Researcher: A phenylalanine on one of the target's helices marks this site, among aliphatic side chains, histidines and acids. The target is a Bacteroidota membrane protein with an HD superfamily hydrolase domain, a YqfF ortholog.

Target sequence: MYHDIGKLGSPIFFTENQNNGLNPHEKMPYDESAQIVIHHIESGIKMAQKEKLPRQIIDFIATHQGTMQTKYFYNSFINQNPDEDVDISMFSYPGPTPFTKETAVLMMADSVEAASRSLKSYTDDEIDRLVENIINSQIAEDQFIEAPITFKEISQVKDIFKQKLKNIYHARIEYPELKKKKK

Starting 63-residue minibinder: MTEIQKITILRAAYLFYRAVRDDDDDGGDDDSRRRVRAALRELRLLVRYYNANDSSLFERVAQ

Predicted complex (target, then binder):
């Protein structure tokens, strides 16, 4: 295991989002919103190329979303337009998928952090399910087949992210009236 | 390159990417452009420092 993977659990990746400027306006179509966030990848790549940053940095920017669908925008569009036949590629990142251990781990960290902002409660069970669902969805979509990362290493990453999230949200949500049944 | 060096650079690269993303969203105002330049400056310093001390992986993968 990367013994310093805990640095990816720093405030940058697991900080509560107070005011993220990605709150979509009711009037912006979800397919347009998806194109905007996918375009951020191209903008980052172009800026990194213009500034002649090392290839590893360009590869990180290009791969950190892999070929995943922009699920929030895709699901929201389908819910508003249930009868439309949608070209799913309009809601998918262009790739490629990560091909280093470090970029694969960063993809997992970014996805888990983003999803954690949508949690309704911060119970251990909900945190565990969130981490498992996100990363298992990435595995199921073949996001790590080009990365030299093993399933054992992915399992260790899951455990670290679960513990980091529990530590962060436990410290922020300590209301004595909230009781959970043990499993 | 040690794991600490890799993580430090990846954090700086992520901050740079976030700054570029936020600049796109804010329409390129002066504050967001300053944040992009600052994040880029930090990232460049880290890359140069580690390349000088590690005869670095970054130079070997340049395309």
């Amino acid at each position: 295991m990367y013994h310093d993977i805990g640095k990816l659990g720093s405030p940058i990746f697991f900080t509560e989002n107070q005011n993220n400027g990605l709150n979509p306006h009711e009037k912006m179509p979800y397919d347009e919103s998806a194109q905007i966030v996918i375009h951020h990848i191209e903008s980052g790549i172009k800026m990194a190329q213009k500034e002649k940053l090392p290839r590893q940095i360009i590869d990180f920017i290009a791969t950190h979303q892999g070929t995943m669908q922009t699920k929030y925008f895709y699901n929201s569009f389908i819910n508003q337009n249930p009868d439309e036949d949608v070209d799913i590629s309009m809601f998918s990142y262009p790739g490629p998928t990560p091909f280093t251990k470090e970029t694969a781990v960063l993809m997992m960290a970014d996805s888990v952090e983003a999803a954690s902002r949508s949690l309704k409660s911060y119970t251990d069970d909900e945190i565990d399910r969130l981490v498992e669902n996100i990363i298992n969805s990435q595995i199921a979509e073949d996001q790590f087949i080009e990365a030299p990362i093993t399933f054992k290493e992915i399992s260790q990453v899951k455990d670290i992210f679960k513990q980091k999230l529990k530590n962060i949200y436990h410290a922020r949500i300590e209301y004595p009236e909230l009781k959970k049944k043990k499993k | 390159m040690t794991e600490i060096q890799k993580i430090t650079i990846l954090r700086a690269a992520y901050l740079f990417y976030r700054a570029v993303r936020d600049d796109d969203d804010d329409g390129g105002d002066d504050d967001s452009r300053r944040r992009v330049r600052a994040a880029l400056r930090e990232l460049r310093l880290l890359v140069r420092y580690y390349n000088a001390n590690d005869s670095s992986l970054f130079e070997r993968v340049a395309q």

Modeller: All structures and binding outcomes here are computed, not measured. Each trial is compared with the template, the best design so far.

Researcher: On binder helix 1, Glu3 sits near the target's like-charged Glu102, and Ile9 grazes target Ile57. Is Glu3→Lys/Ile9→Val positive, negative or null for affinity?

Modeller: Negative, most likely. No reliable bound arrangement emerges, so contacts can't explain why a seemingly sensible charge reversal loses in this pairing.

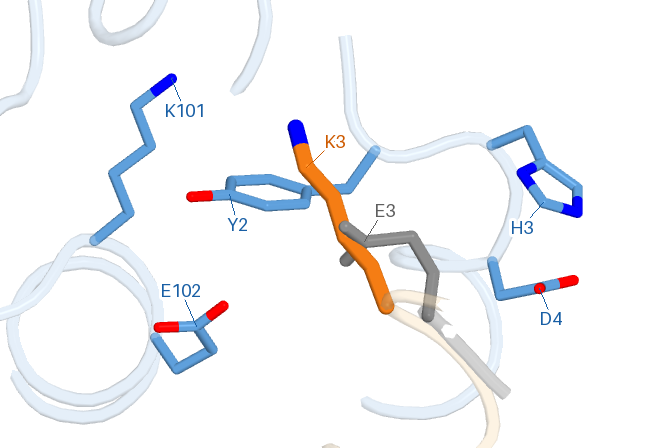
Glu3→Lys overlaid on the template's pose near target Lys101 and Glu102, with the old side chain gray, the new orange and target residues blue. Dashes in these pictures mark polar contacts in a single prediction; the discussion ignores those that don't recur across predictions.

Researcher: Binder Thr8, on helix 1, and Val36, on helix 2, make no lasting target contact. What would you expect from Thr8→Ile/Val36→Arg?

Modeller: Probably weaker binding. The binder's placement becomes uncertain, for no reason the contacts reveal.

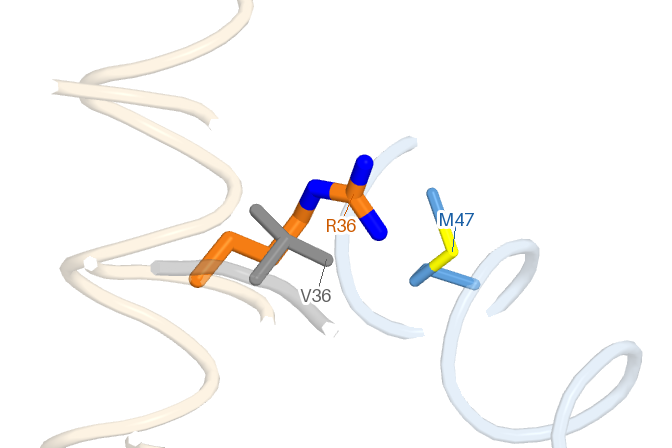
Val36→Arg, shown with target Met47.

Researcher: On helix 1, Tyr14 lies against target Phe13, Phe60 and Asp110, hydrogen-bonding to that aspartate, while Arg21 rests on target His40. Does Tyr14→Leu/Arg21→Ala improve binding, or is it a liability?

Modeller: It greatly improves predicted binding and becomes the template. Leu14 still touches Phe60 and Asp110, and Ala21 keeps His40. The binder shifts, its Ile7 reaching target Glu102 and Leu106 and its Arg18 forming a salt bridge with Asp110. Smaller side chains may let the helix settle better, though neither mutation can be credited alone.

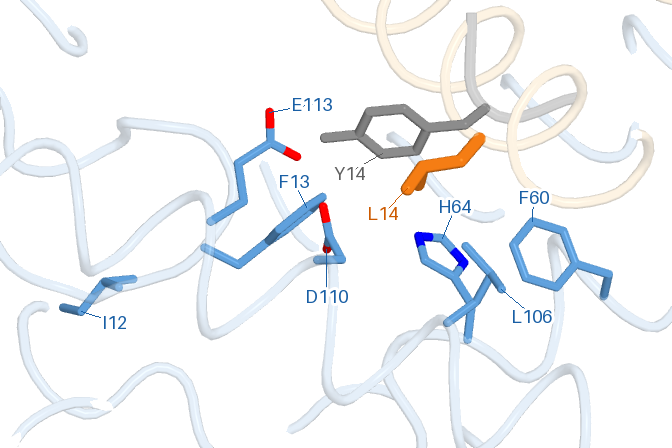
Tyr14→Leu among target Phe13, Phe60, Leu106 and Asp110.

Researcher: Arg18 pairs with target Asp110 and Glu113, near the target's positive Arg117. Binder Asp25 hydrogen-bonds to His40. Any binding benefit from Arg18→Trp/Asp25→His?

Modeller: None. It's a large predicted liability, with no dependable pose. Removing both charges plausibly costs this end of helix 1 its polar anchors.

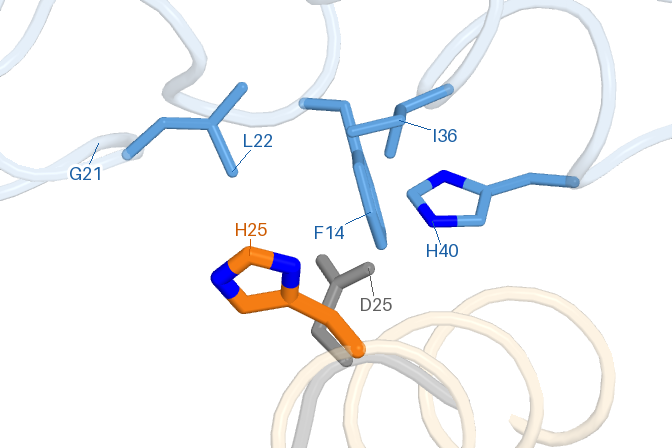
Asp25→His overlaid on the template's pose, with target Ile36 and His40.

Researcher: Binder Phe16 nestles among target Met47, Ala48, Leu53 and Ile61. Leu40, on helix 2, meets target Glu51 and Leu53. Categorise Phe16→Tyr/Leu40→Val: affinity-enhancing, reducing or neutral.

Modeller: Strongly affinity-reducing, by prediction, and the binder can't be placed reliably. A hydroxyl may suit that greasy pocket poorly, and valine may fall short of leucine's partners.

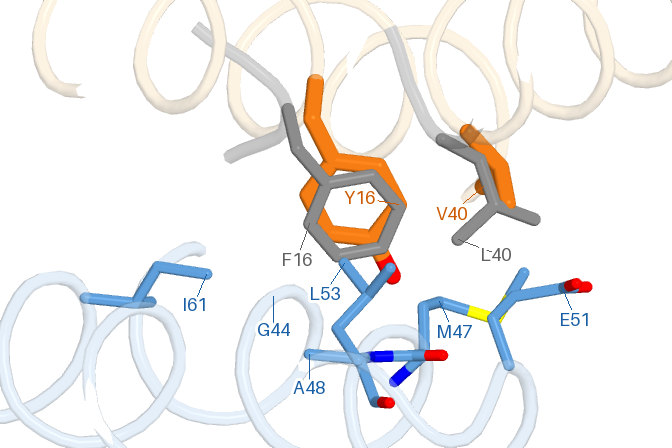
Phe16→Tyr/Leu40→Val beside target Met47, Glu51, Leu53 and Ile61.

Researcher: Binder Glu3 now pairs with target Lys101 but remains near Glu102. Further along helix 1, Asp24 hydrogen-bonds to target Ser43. How do you rate Glu3→Ser/Asp24→Glu for affinity?

Modeller: Positive, most likely, and both mutations join the template. Ser3 hydrogen-bonds to Glu102, and Glu24 to target His39 and Ser43, although binder Lys6 loses its salt bridge with Glu102. Less repulsion, longer reach or both could be responsible.

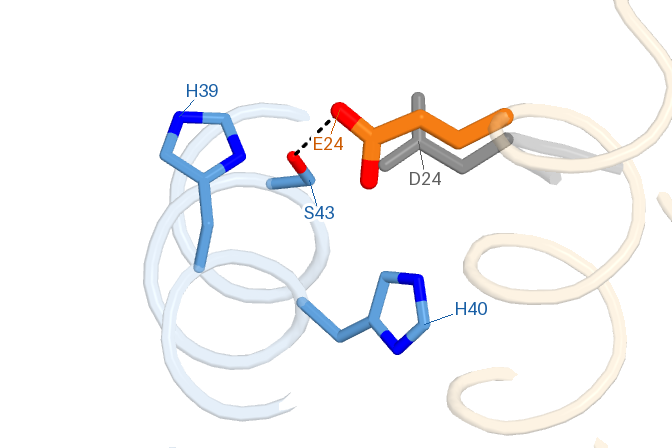
Asp24→Glu beside target His39, His40 and Ser43.

Researcher: With Glu24 making those bonds and Ala21 against His40, what should Ala21→Asn/Glu24→His do to binding?

Modeller: Probably weaken it. Asn21 keeps His40, but His24 only brushes Ser43. Binder Val20 loses Ser43, while binder Tyr17 gains target Gly44. The missing glutamate hydrogen bonds are a likely cost.

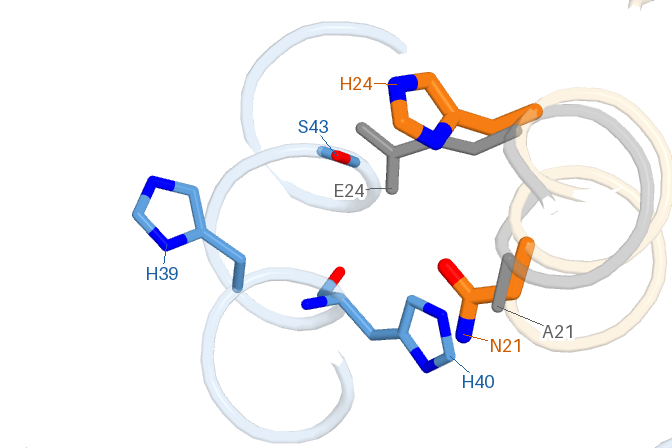
Ala21→Asn/Glu24→His with target His39, His40 and Ser43.

Researcher: Binder Ala13 sits against target Phe60, and Leu40 still meets Glu51 and Leu53. Is Ala13→Arg/Leu40→Tyr an improvement or a liability?

Modeller: A severe predicted liability, without a trustworthy pose. Either larger side chain could crowd the interface, and arginine would bring charge to a nonpolar patch.

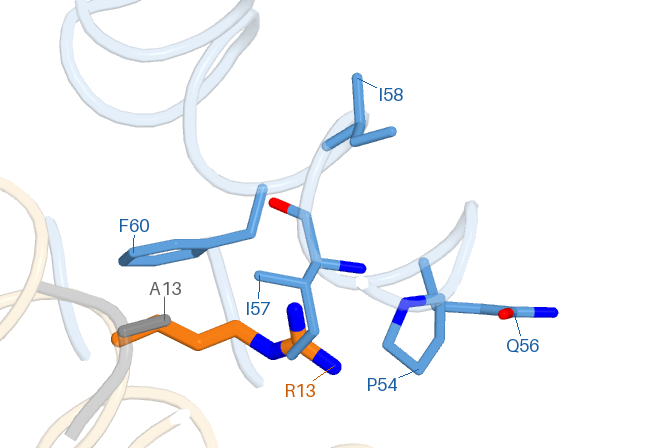
Ala13→Arg overlaid on the template's pose near target Ile57 and Phe60.

Researcher: Binder Leu10 touches target Phe60, Glu102 and Leu106, and Phe16 fills its hydrophobic pocket. Any benefit from Leu10→Phe/Phe16→Tyr?

Modeller: None; modelled binding weakens. Phe10 trades Glu102 for target Ile57, and Tyr16 retains only Ala48 and Leu53. The binder moves, losing the Ser3 hydrogen bond and Ile7 contact to Glu102, and Val20 leaves Ser43, though Tyr17 gains Gly44. Added bulk may be nudging the helix off its seat.

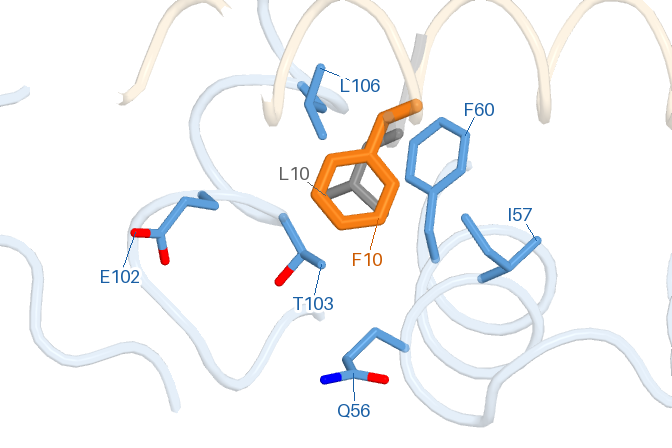
Leu10→Phe among target Ile57, Phe60, Glu102 and Leu106.

Researcher: How would you categorise Phe16→Arg/Glu24→Asp, which changes the pocket residue and the binder's link to His39 and Ser43?

Modeller: Sharply affinity-reducing in the prediction, with no convincing bound structure. Burying a charge among nonpolar residues is probably costly, and aspartate may give up the reach to His39.

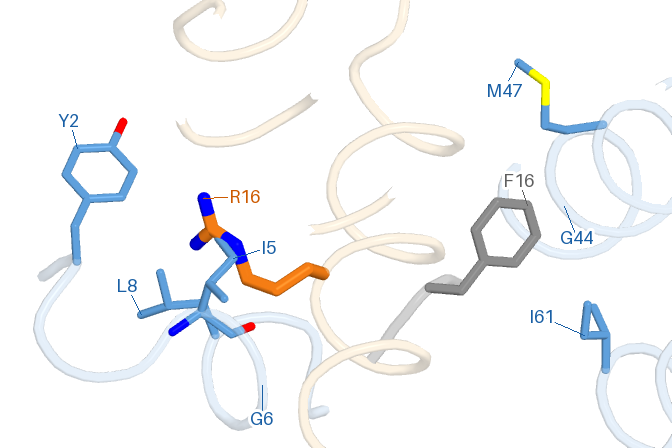
Phe16→Arg overlaid on the template's pose, with target Gly44, Met47 and Ile61.

Researcher: Neither Leu15, on helix 1, nor Arg35, on helix 2, consistently touches the target. Rate Leu15→Phe/Arg35→His: positive, negative or null.

Modeller: Strongly negative, most likely. Neither replacement engages the target either, so the contacts leave this unexplained.

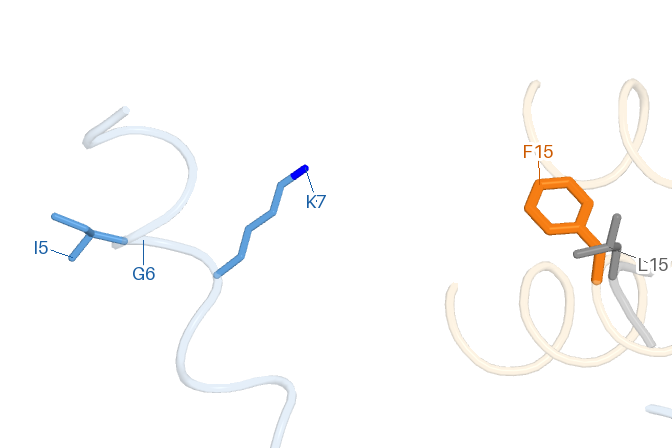
Leu15→Phe with target Ile5, Gly6 and Lys7.

Researcher: Binder Arg11 skims target Leu106, and Arg18 pairs with Asp110. What would Arg11→Gln/Arg18→Gln do to binding, if anything?

Modeller: Probably weaken it greatly. The pose changes, and neither glutamine holds a target contact. That suggests positive charge near Asp110 matters, though Arg18 isn't tested alone.

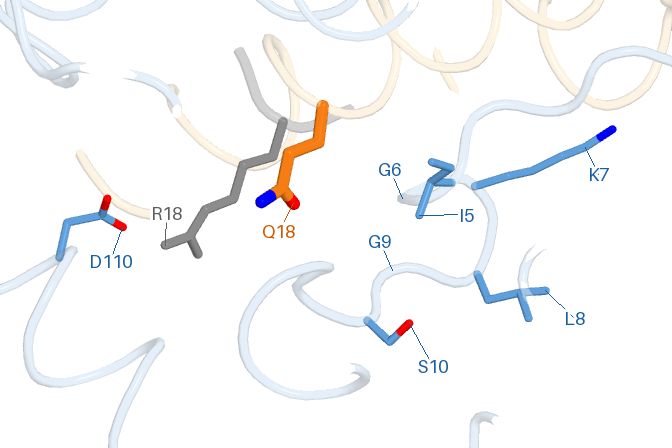
Arg18→Gln with target Lys7, Ser10 and Asp110.

Researcher: Binder Lys6 leans on target Glu102, and Ala21 on His40. Does Lys6→Gly/Ala21→Ser help or hurt?

Modeller: It's predicted to hurt badly. Ser21 keeps His40, but Gly6 has no stable partner. The binder shifts, and Glu102 loses its hydrogen bond to Ser3 and its packing with Ile7 and Leu10. Glycine may also loosen the helix.

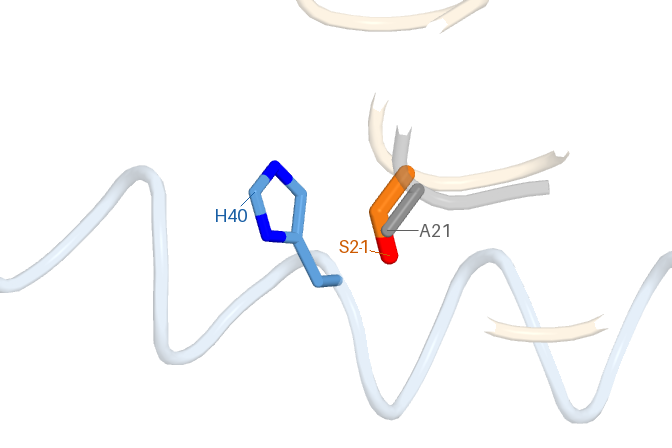
Ala21→Ser beside target His40.

Researcher: Leu15 lacks a steady partner, whereas Phe16 touches Met47, Ala48, Leu53 and Ile61. Any gain from Leu15→Asn/Phe16→Met?

Modeller: None; it's an expected liability. Asn15 stays unengaged, and Met16 keeps only Met47. The binder repositions, gaining some contacts and losing others, including Leu40's with Leu53. Flexible methionine probably fills the pocket less well than a ring.

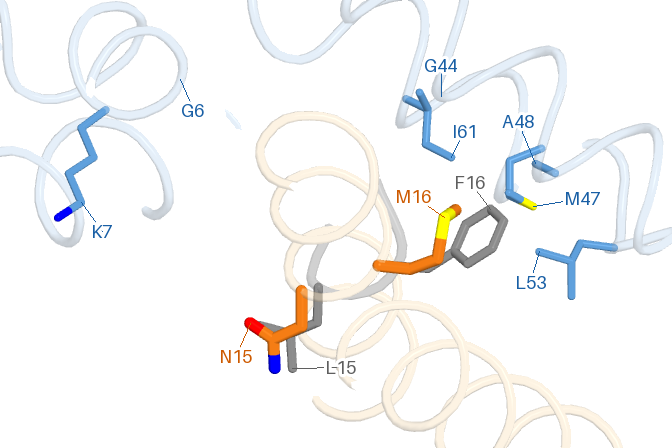
Leu15→Asn/Phe16→Met near target Met47, Ala48, Leu53 and Ile61.

Researcher: Phe58, on binder helix 3, rests against target Gln56 and Ile57, while the binder's loop residue Ala62 has no regular contact. Is Phe58→Trp/Ala62→Pro affinity-enhancing, reducing or neutral?

Modeller: Affinity-enhancing, as computed, so both are kept. Trp58 has the same partners, and Pro62 remains free. Binder Ile4, Ile7 and Ile9 gain target Lys7, Val105 and Ile57 respectively, while Leu10 loses Glu102. A broader ring or a stiffer tail may improve the seating.

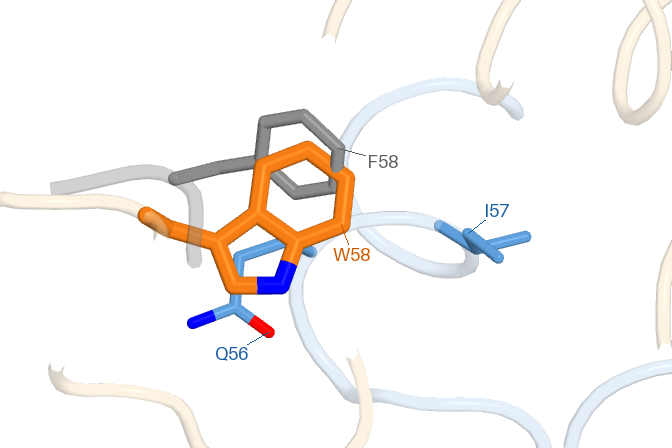
Phe58→Trp at target Gln56 and Ile57, with the old binder overlaid on the new pose.

Researcher: Which design is best overall?

Modeller: That one, predicted to bind far better than the start. It carries Glu3→Ser/Tyr14→Leu/Arg21→Ala/Asp24→Glu/Phe58→Trp/Ala62→Pro.

Final sequence: MTSIQKITILRAALLFYRAVADDEDDGGDDDSRRRVRAALRELRLLVRYYNANDSSLWERVPQ

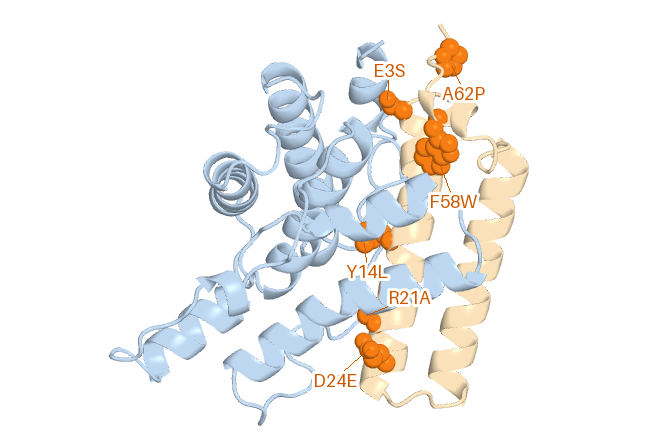
The final complex, with the target pale blue, the binder pale orange and side chains that differ from the start as orange spheres.

Researcher: What does this target want from a binder?

Modeller: The predictions favor a hydrophobic face on helix 1: aliphatic Ile7, Leu10 and Leu14 and small Ala13 over the target's Phe60 and Leu106 patch, Phe16 in the Met47 pocket, and Tyr17 against target His40 and His64. Binder Leu40, Leu43 and Trp58 extend the cover to Leu53 and Ile57.

Around that core, they favor neutral Ser3 and long Lys6 by target Glu102, positive Arg18 at Asp110, small Ala21 on His40, and acidic Glu24 and Asp25 bonding to Ser43 and His40. Because the mutations come in pairs, each preference is an inference. Designs fare worse when they replace Phe16, enlarge positions 10 or 13, remove Arg18 or put glycine at position 6, and even positions without target contacts aren't safely free to change.